The surface that the binder came to cover ran from a helix through a loop and into a strand, with a further patch near the end of the chain. It belonged to a response regulator from Sphingobacterium, possibly just one domain of that protein, and the binder was a nanobody of 117 residues. All structures and effects on binding described here were computed, and none was measured.

Target sequence: MKNLIIILFGKNEEILHTLQRIITGTSGWQAVIQQDLSTCKKYLSSYPVDILLLSSGLSTLEETEIMDHLSYLDHPIGLIKHYGGGSGLLKNEIYSLFPDLIPSK

Starting nanobody: QVQLVESGGGLVQAGDSLRLSCAASGRGFNFQAMGWFRQAPGKERERVASISWFSGSTDYADSVKGRFTISRDNAKRTLYLQMNTLKPEDTAVYYCAAVSYSGKPYWGQGTQVTVSS

Computed backbone of the complex, before any changes:
Amino acid sequence: MKNLIIILFGKNEEILHTLQRIITGTSGWQAVIQQDLSTCKKYLSSYPVDILLLSSGLSTLEETEIMDHLSYLDHPIGLIKHYGGGSGLLKNEIYSLFPDLIPSK
Amino acid sequence: QVQLVESGGGLVQAGDSLRLSCAASGRGFNFQAMGWFRQAPGKERERVASISWFSGSTDYADSVKGRFTISRDNAKRTLYLQMNTLKPEDTAVYYCAAVSYSGKPYWGQGTQVTVSS
Repeated sequence: MKNLIIILFGKNEEILHTLQRIITGTSGWQAVIQQDLSTCKKYLSSYPVDILLLSSGLSTLEETEIMDHLSYLDHPIGLIKHYGGGSGLLKNEIYSLFPDLIPSK
Repeated sequence: QVQLVESGGGLVQAGDSLRLSCAASGRGFNFQAMGWFRQAPGKERERVASISWFSGSTDYADSVKGRFTISRDNAKRTLYLQMNTLKPEDTAVYYCAAVSYSGKPYWGQGTQVTVSS
């Protein structure tokens, strides 16, 4: 079982806290909420992060800038765009980045 | 910005093996995916193999399945193509390619692989 550190970057606090609760319900998974572009970029550069999840409320410029920032990191990172999906799709999106984490059929 | 530099091409005989390398230079080496393409004289460029950088999931053209293996070394920021059981029809210029998280493509300059019978 892999430990995952997931940044939740978005503007809607209720959605972000719901996503965080769902993620931390899986043993070994942690979720860090970020709502500000500048602090999100600093966090990505300063700590090991496995997945960046983009949530609702971001401007197109914020999305573009954070995605371009990923190119400058010194480690691979997964990207999930979770704008219109409800909380029920979240685990499927994470599993699509890590197929070996999918429970056997 | 990001430059992709291929190496390891050369002249070999049919049945030989060859390993291509693609080093990424410049700041930042996180791509959504990377791959190898090839172009023989007078033919269109074709995809040979691809790998998702984060997950390591791979995909191969049918013509190379079982003979070629794509792999990566994240610490060295290098993509590899192990080519076994080479055939004259594998003769081509081989290109390393990448696509960024924002969808921007990057291409290397290519390395020649020539397989004589």

Residues are numbered sequentially along each chain, without an antibody numbering scheme. Every substitution was made in the binder and compared with the current lead, the best design up to that point. The starting nanobody, which was the first lead, could not be placed on the target with confidence.

## Variant 1: Arg27Lys and Tyr101Leu

Arg27 in CDR1 became lysine and Tyr101 in CDR3 became leucine; neither original residue had contacts that could be trusted. The model suggested that the pair left affinity lower than before. The variant had no reliable placement either, so contacts could not explain the loss.

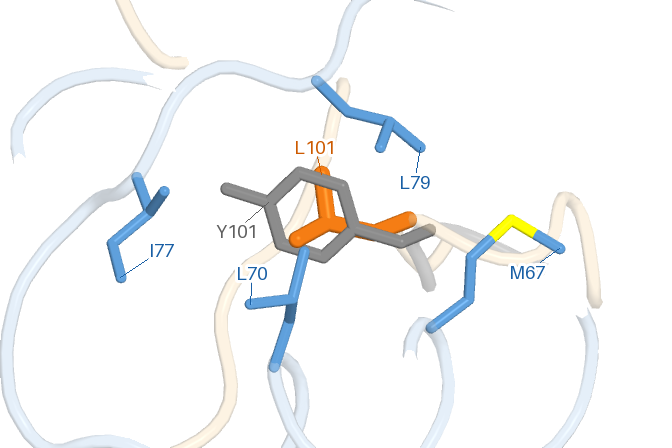
Tyr101Leu near target Met67, Leu70, Ile77 and Leu79, with the old side chain in gray, the new one in orange and target residues in blue. In every panel, a dashed line is a polar contact in that particular model; the text counts only contacts that most of the models share.

## Variant 2: Phe54Asn and Tyr101Phe

Phe54 in CDR2, also without known partners, traded its ring for a small polar amide, while Tyr101 lost its hydroxyl. With both substitutions in place, the binder was predicted to hold the target more loosely. Its position remained uncertain, and the two effects could not be separated.

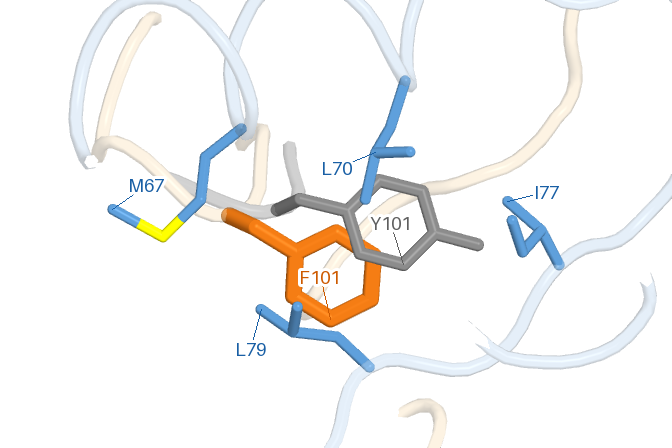
Tyr101Phe beside target Met67, Leu70, Ile77 and Leu79.

## Variant 3: Tyr101Arg

Tyr101, its contacts still undefined, was replaced alone by a flexible, positively charged arginine. The computed effect on binding was detrimental. No dependable complex emerged, but the result hinted that this position suited an uncharged ring better than a long cation.

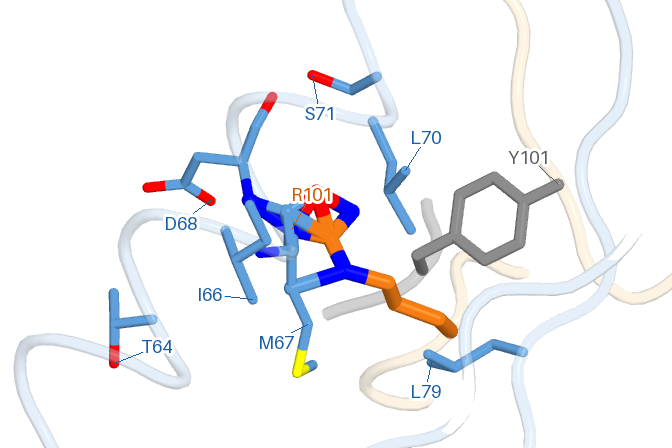
Tyr101Arg among target residues including Met67, Asp68, Leu70 and Leu79.

## Variant 4: Phe54Tyr and Tyr101Asn

Phe54 gained a hydroxyl and Tyr101 shrank to asparagine, again with no established contacts for either. Modelled affinity fell below that of the current lead. The binder's placement was too uncertain to show which substitution was responsible.

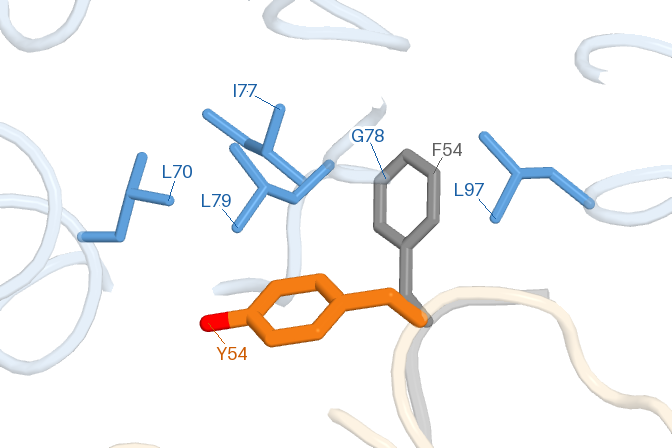
Phe54Tyr near target Leu70, Ile77, Gly78, Leu79 and Leu97, with the old binder laid onto the new pose.

## Variant 5: Asn30Gly

Asn30 in CDR1, which had no assignable partner, lost its side chain altogether. The binder was expected to bind about as before, and the lead did not change. Since neither design settled convincingly on the target, this tie said little about what asparagine might do in a well-formed interface.

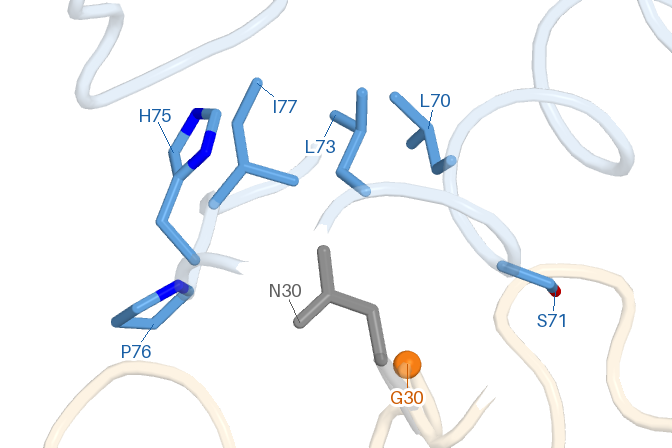
Asn30Gly beside target Leu70, Ser71, Leu73, His75, Pro76 and Ile77.

## Variant 6: Gly28Val and Asn30Arg

Two CDR1 residues with unresolved contacts were enlarged, Gly28 to valine and Asn30 to arginine. The predicted effect on binding was unfavorable. Added bulk, added charge or a stiffer backbone could each have contributed, but there was no trustworthy structure to distinguish them.

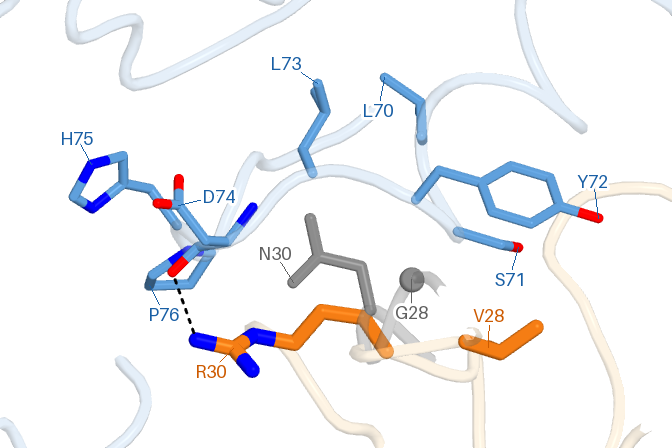
Asn30Arg and Gly28Val along the target stretch from Leu70 to Pro76.

## Variant 7: Asn30Asp

Asn30, still without defined contacts, became aspartate, which has nearly the same shape but carries a negative charge. The model put affinity lower than before, again without a firm placement. Because glycine had been tolerated, the new charge was a likelier cause than the missing amide.

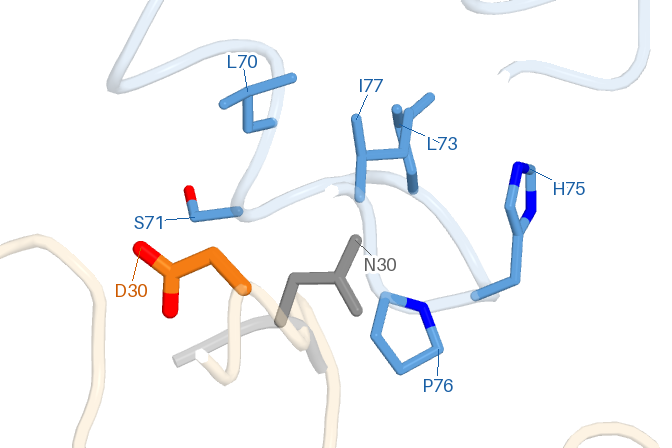
Asn30Asp near target Leu70, Ser71, Leu73, His75 and Ile77.

## Variant 8: Val99Thr

Val99 in CDR3, whose contacts were likewise unknown, exchanged a methyl group for a hydroxyl. With this substitution, the binder was predicted to bind more tightly, and the variant became the current lead. The complex could now be modelled with some confidence, and Thr99 formed a hydrogen bond to the backbone of target Ser104. Threonine keeps the branched shape of valine while adding a polar group, which may have helped the binder settle.

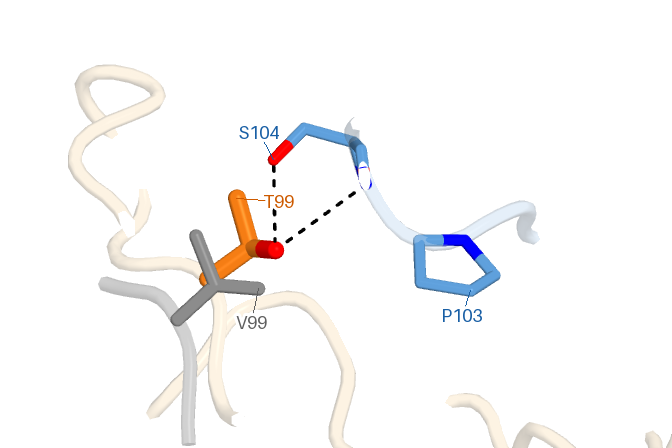
Val99Thr with target Pro103 and Ser104.

## Variant 9: Gly28Thr

Gly28, which only grazed target Ser71 and Tyr72, was changed to threonine. The computed effect on binding was favorable, and Thr28 joined Thr99 in the current lead. The new side chain brushed the same residues just as lightly, while Ser55 in the binder's CDR2 came to rest against target Leu97. Local contacts therefore did not explain the gain. Threonine may have restricted the flexibility of CDR1 and so adjusted the overall fit.

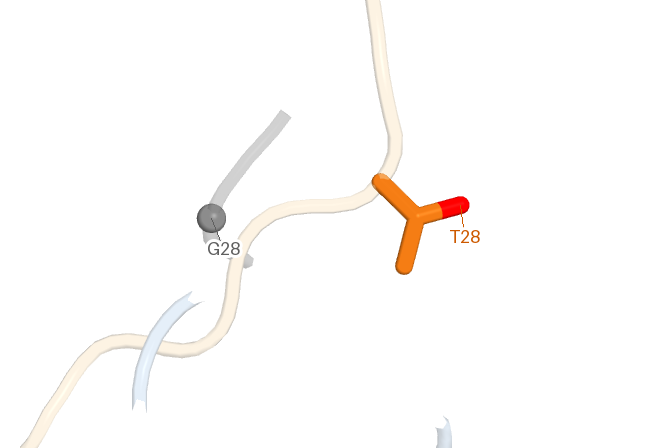
Gly28Thr, with the old binder laid onto the new pose and no target residue close enough to be drawn.

## Variant 10: Ser102Arg

Ser102 in CDR3, which was hydrogen-bonded to target Asp68, became arginine. The model suggested that this left affinity far lower than before, and the binder could no longer be positioned reliably. Arginine can in principle form a salt bridge with aspartate, but it was probably too long for a site where serine already reached its partner.

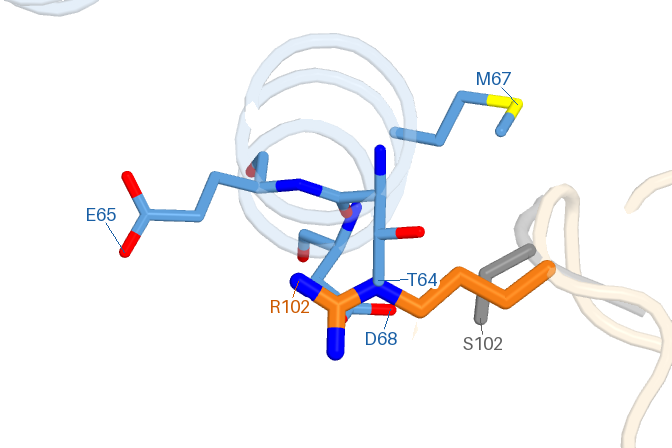
Ser102Arg near target Thr64, Glu65, Met67 and Asp68, with the variant laid onto the earlier design's pose.

## Variant 11: Ser102Phe

The same serine, with its hydrogen bond to target Asp68, was replaced by phenylalanine. This binder was predicted to bind much more loosely, and it too lacked a credible placement. A charged residue and a nonpolar one had now given the same result, pointing to their shared bulk, or the loss of the short hydroxyl, as the likely cause.

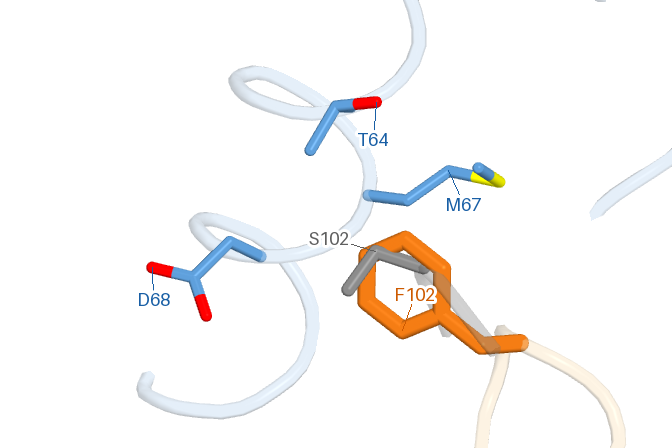
Ser102Phe beside target Thr64, Met67 and Asp68.

## Variant 12: Tyr101Met

Methionine replaced Tyr101, which lay against target Met67, Leu70, Ser71, Ile77 and Leu79 and formed a hydrogen bond to the Ile77 backbone. The modelled effect on binding was detrimental.

Met101 still touched Leu70, Ser71 and Leu79, and its backbone bonded to Ser71, but it lost both Met67 and Ile77. Elsewhere in the binder, Phe29 exchanged its packing against target Ser71 and Tyr72 for a backbone hydrogen bond with Ser71, and Trp53 left target Pro76. Hydrophobic character alone was apparently insufficient: tyrosine offered a broad ring for the nonpolar patch and a hydroxyl for the backbone beside it.

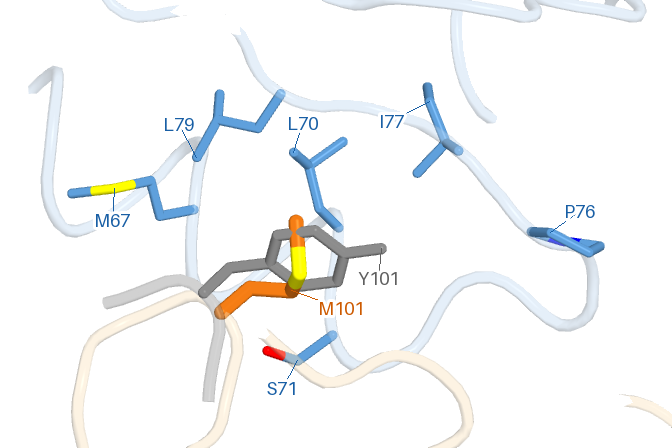
Tyr101Met among target Met67, Leu70, Ser71, Pro76, Ile77 and Leu79.

## Variant 13: Gln32Asp and Thr58Pro

Gln32 in CDR1, in only fleeting contact with target Leu79, became aspartate, and Thr58 in CDR2, with no lasting target contact, became proline. The model placed affinity higher than before, and both substitutions were carried into the current lead.

Neither new residue engaged the target steadily, but CDR1 rearranged its contacts. Binder Phe29 moved its packing from target Ser71 and Tyr72 to Asp74 and His75 and gained a backbone-to-backbone hydrogen bond with Ser71, while binder Asn30 lost a bond to the backbone of target Leu73. The benefit was probably indirect, through loop shape, and could not be assigned to either substitution alone.

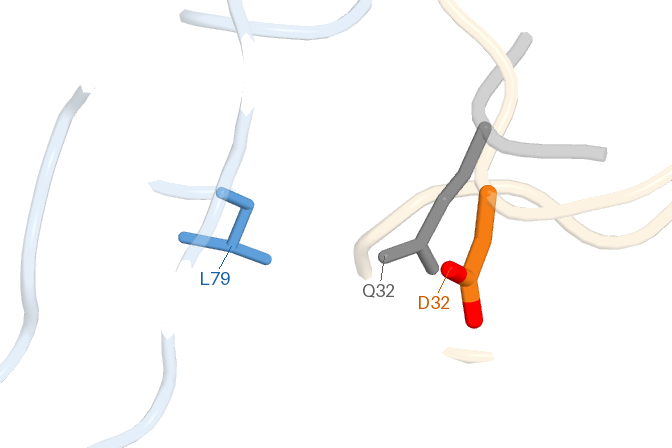
Gln32Asp near target Leu79.

## Variant 14: Phe54Tyr and Tyr101Ile

Phe54, nestled against target Pro76, Ile77, Gly78, Leu97 and Phe98, became tyrosine. Tyr101, covering target Met67, Leu70 and Leu79 and bonded to the Ile77 backbone, became isoleucine. The resulting binder was expected to bind far more weakly, and its placement became uncertain. A hydroxyl may have fitted poorly at position 54, and isoleucine offered neither ring nor hydroxyl at 101, but their shares of the loss were unknown.

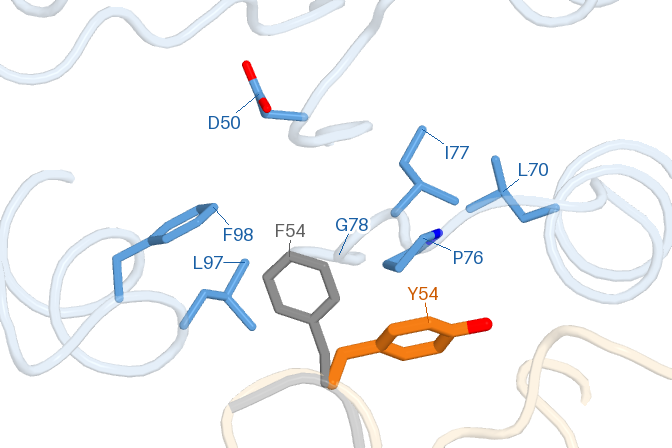
Phe54Tyr near target Pro76, Ile77, Gly78, Leu97 and Phe98, with the variant laid onto the earlier design's pose.

## Variant 15: Phe54Leu

Leucine alone replaced Phe54, whose ring spanned the gap from target Pro76, Ile77 and Gly78 to Leu97 and Phe98. The predicted effect on binding was unfavorable. Leu54 retained Leu97 and Phe98 but lost the other side of the site, presumably because it was too short to bridge both.

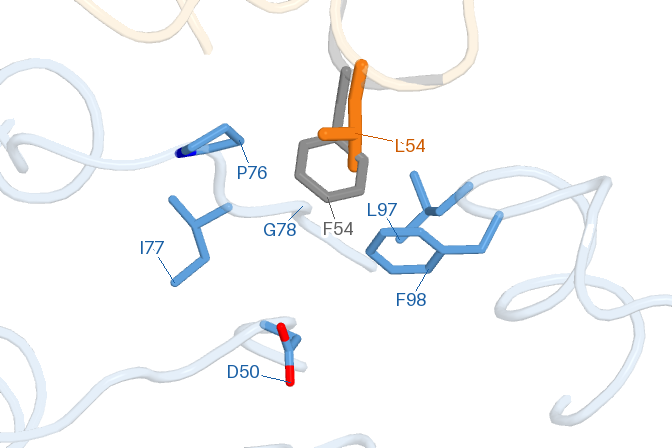
Phe54Leu with target Pro76, Ile77, Gly78, Leu97 and Phe98.

## Variant 16: Arg27Gly and Tyr101Phe

Arg27, which rested on target Tyr72, was cut back to glycine. Tyr101, with its nonpolar contacts and its bond to the target Ile77 backbone, became phenylalanine. The model suggested that affinity dropped far below that of the current lead.

Gly27 made only slight contact with Tyr72. Phe101 kept Met67, Leu70 and Leu79 but, lacking the hydroxyl, lost the hydrogen bond. Each substitution removed an interaction, so either or both could have caused the decline.

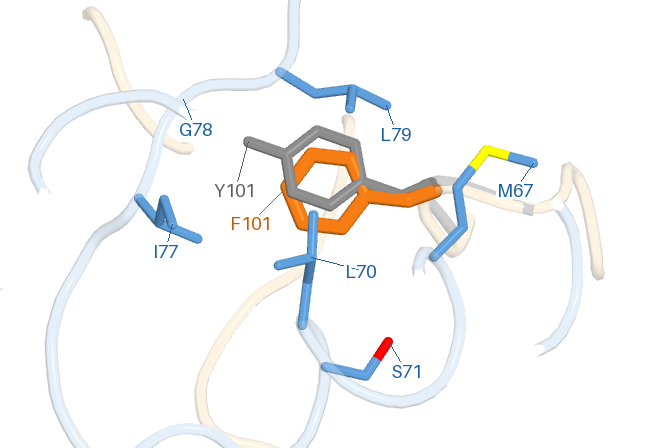
Tyr101Phe among target Met67, Leu70, Ser71, Ile77, Gly78 and Leu79.

## Variant 17: Phe54Met

Phe54, in contact with target Pro76, Ile77, Gly78, Leu97 and Phe98, was changed to methionine. With this substitution, the binder was predicted to bind much more loosely. Met54 reached Ile77, Gly78 and Phe98 but not Pro76 or Leu97, and in CDR1, Thr28 took over from Asn30 in packing against target Ser71. Like leucine, methionine covered only part of the site, suggesting that a broad, rigid ring mattered. The contacts did not make clear why its penalty was larger.

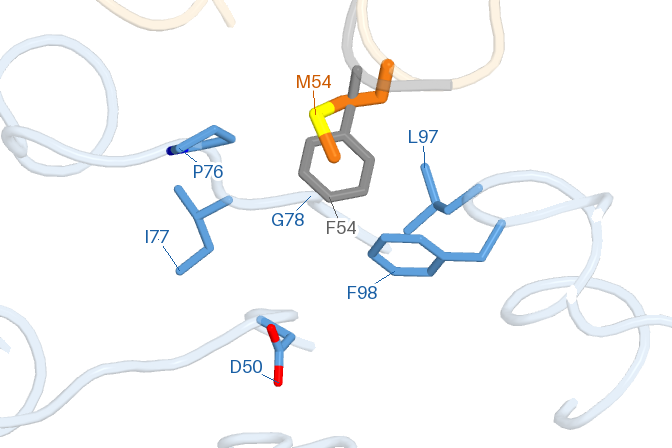
Phe54Met with target Pro76, Ile77, Gly78, Leu97 and Phe98.

## The final design and the target's preferences

The best design overall was variant 13, carrying Gly28Thr, Gln32Asp, Thr58Pro and Val99Thr. Its predicted binding was far better than that of the starting nanobody, although the modelled interface was only moderately confident.

Final nanobody: QVQLVESGGGLVQAGDSLRLSCAASGRTFNFDAMGWFRQAPGKERERVASISWFSGSPDYADSVKGRFTISRDNAKRTLYLQMNTLKPEDTAVYYCAATSYSGKPYWGQGTQVTVSS

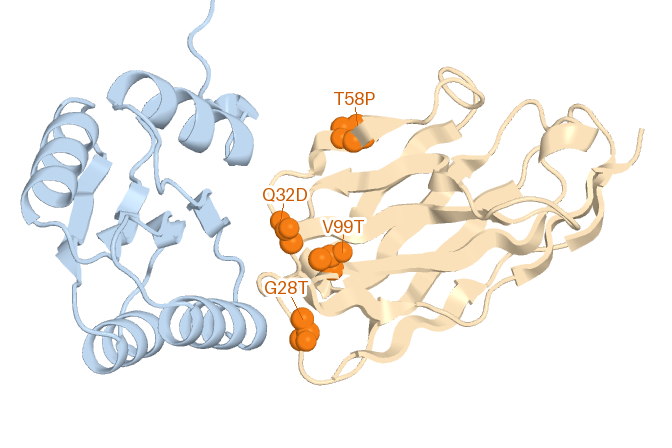
The whole final complex, with the target in pale blue, the binder in pale orange and the side chains that differ from the start as orange spheres.

None of the four new residues was among the final steady contacts, not even Thr99, so they probably helped by positioning residues already present.

The predictions favored two aromatic anchors on the binder. Position 54 preferred phenylalanine, bridging target Pro76, Ile77 and Gly78 to Leu97 and Phe98, with binder Ser55 also against Leu97. Position 101 preferred tyrosine, covering target Met67, Leu70 and Leu79 while bonding to the Ile77 backbone. Next to it, target Asp68 was met by the small hydroxyl of Ser102 and a salt bridge from Lys104.

CDR1 followed the end of the target helix and the loop beyond. Binder Arg27 lay on Tyr72, Phe29 lay on Asp74, His75 and Pro76, and the backbones of Phe29 and Asn30 both bonded to that of Ser71. The Asn30 side chain also formed hydrogen bonds with the backbone of target Leu70, His75 and Ile77, although it was never varied in a well-defined complex.

The predictions argued against aliphatic replacements for either anchor, bulk at position 102 and, more tentatively, charge at 30 or 101. They favored keeping both rings and their polar neighbors intact, and seeking gains in the surrounding loop positions.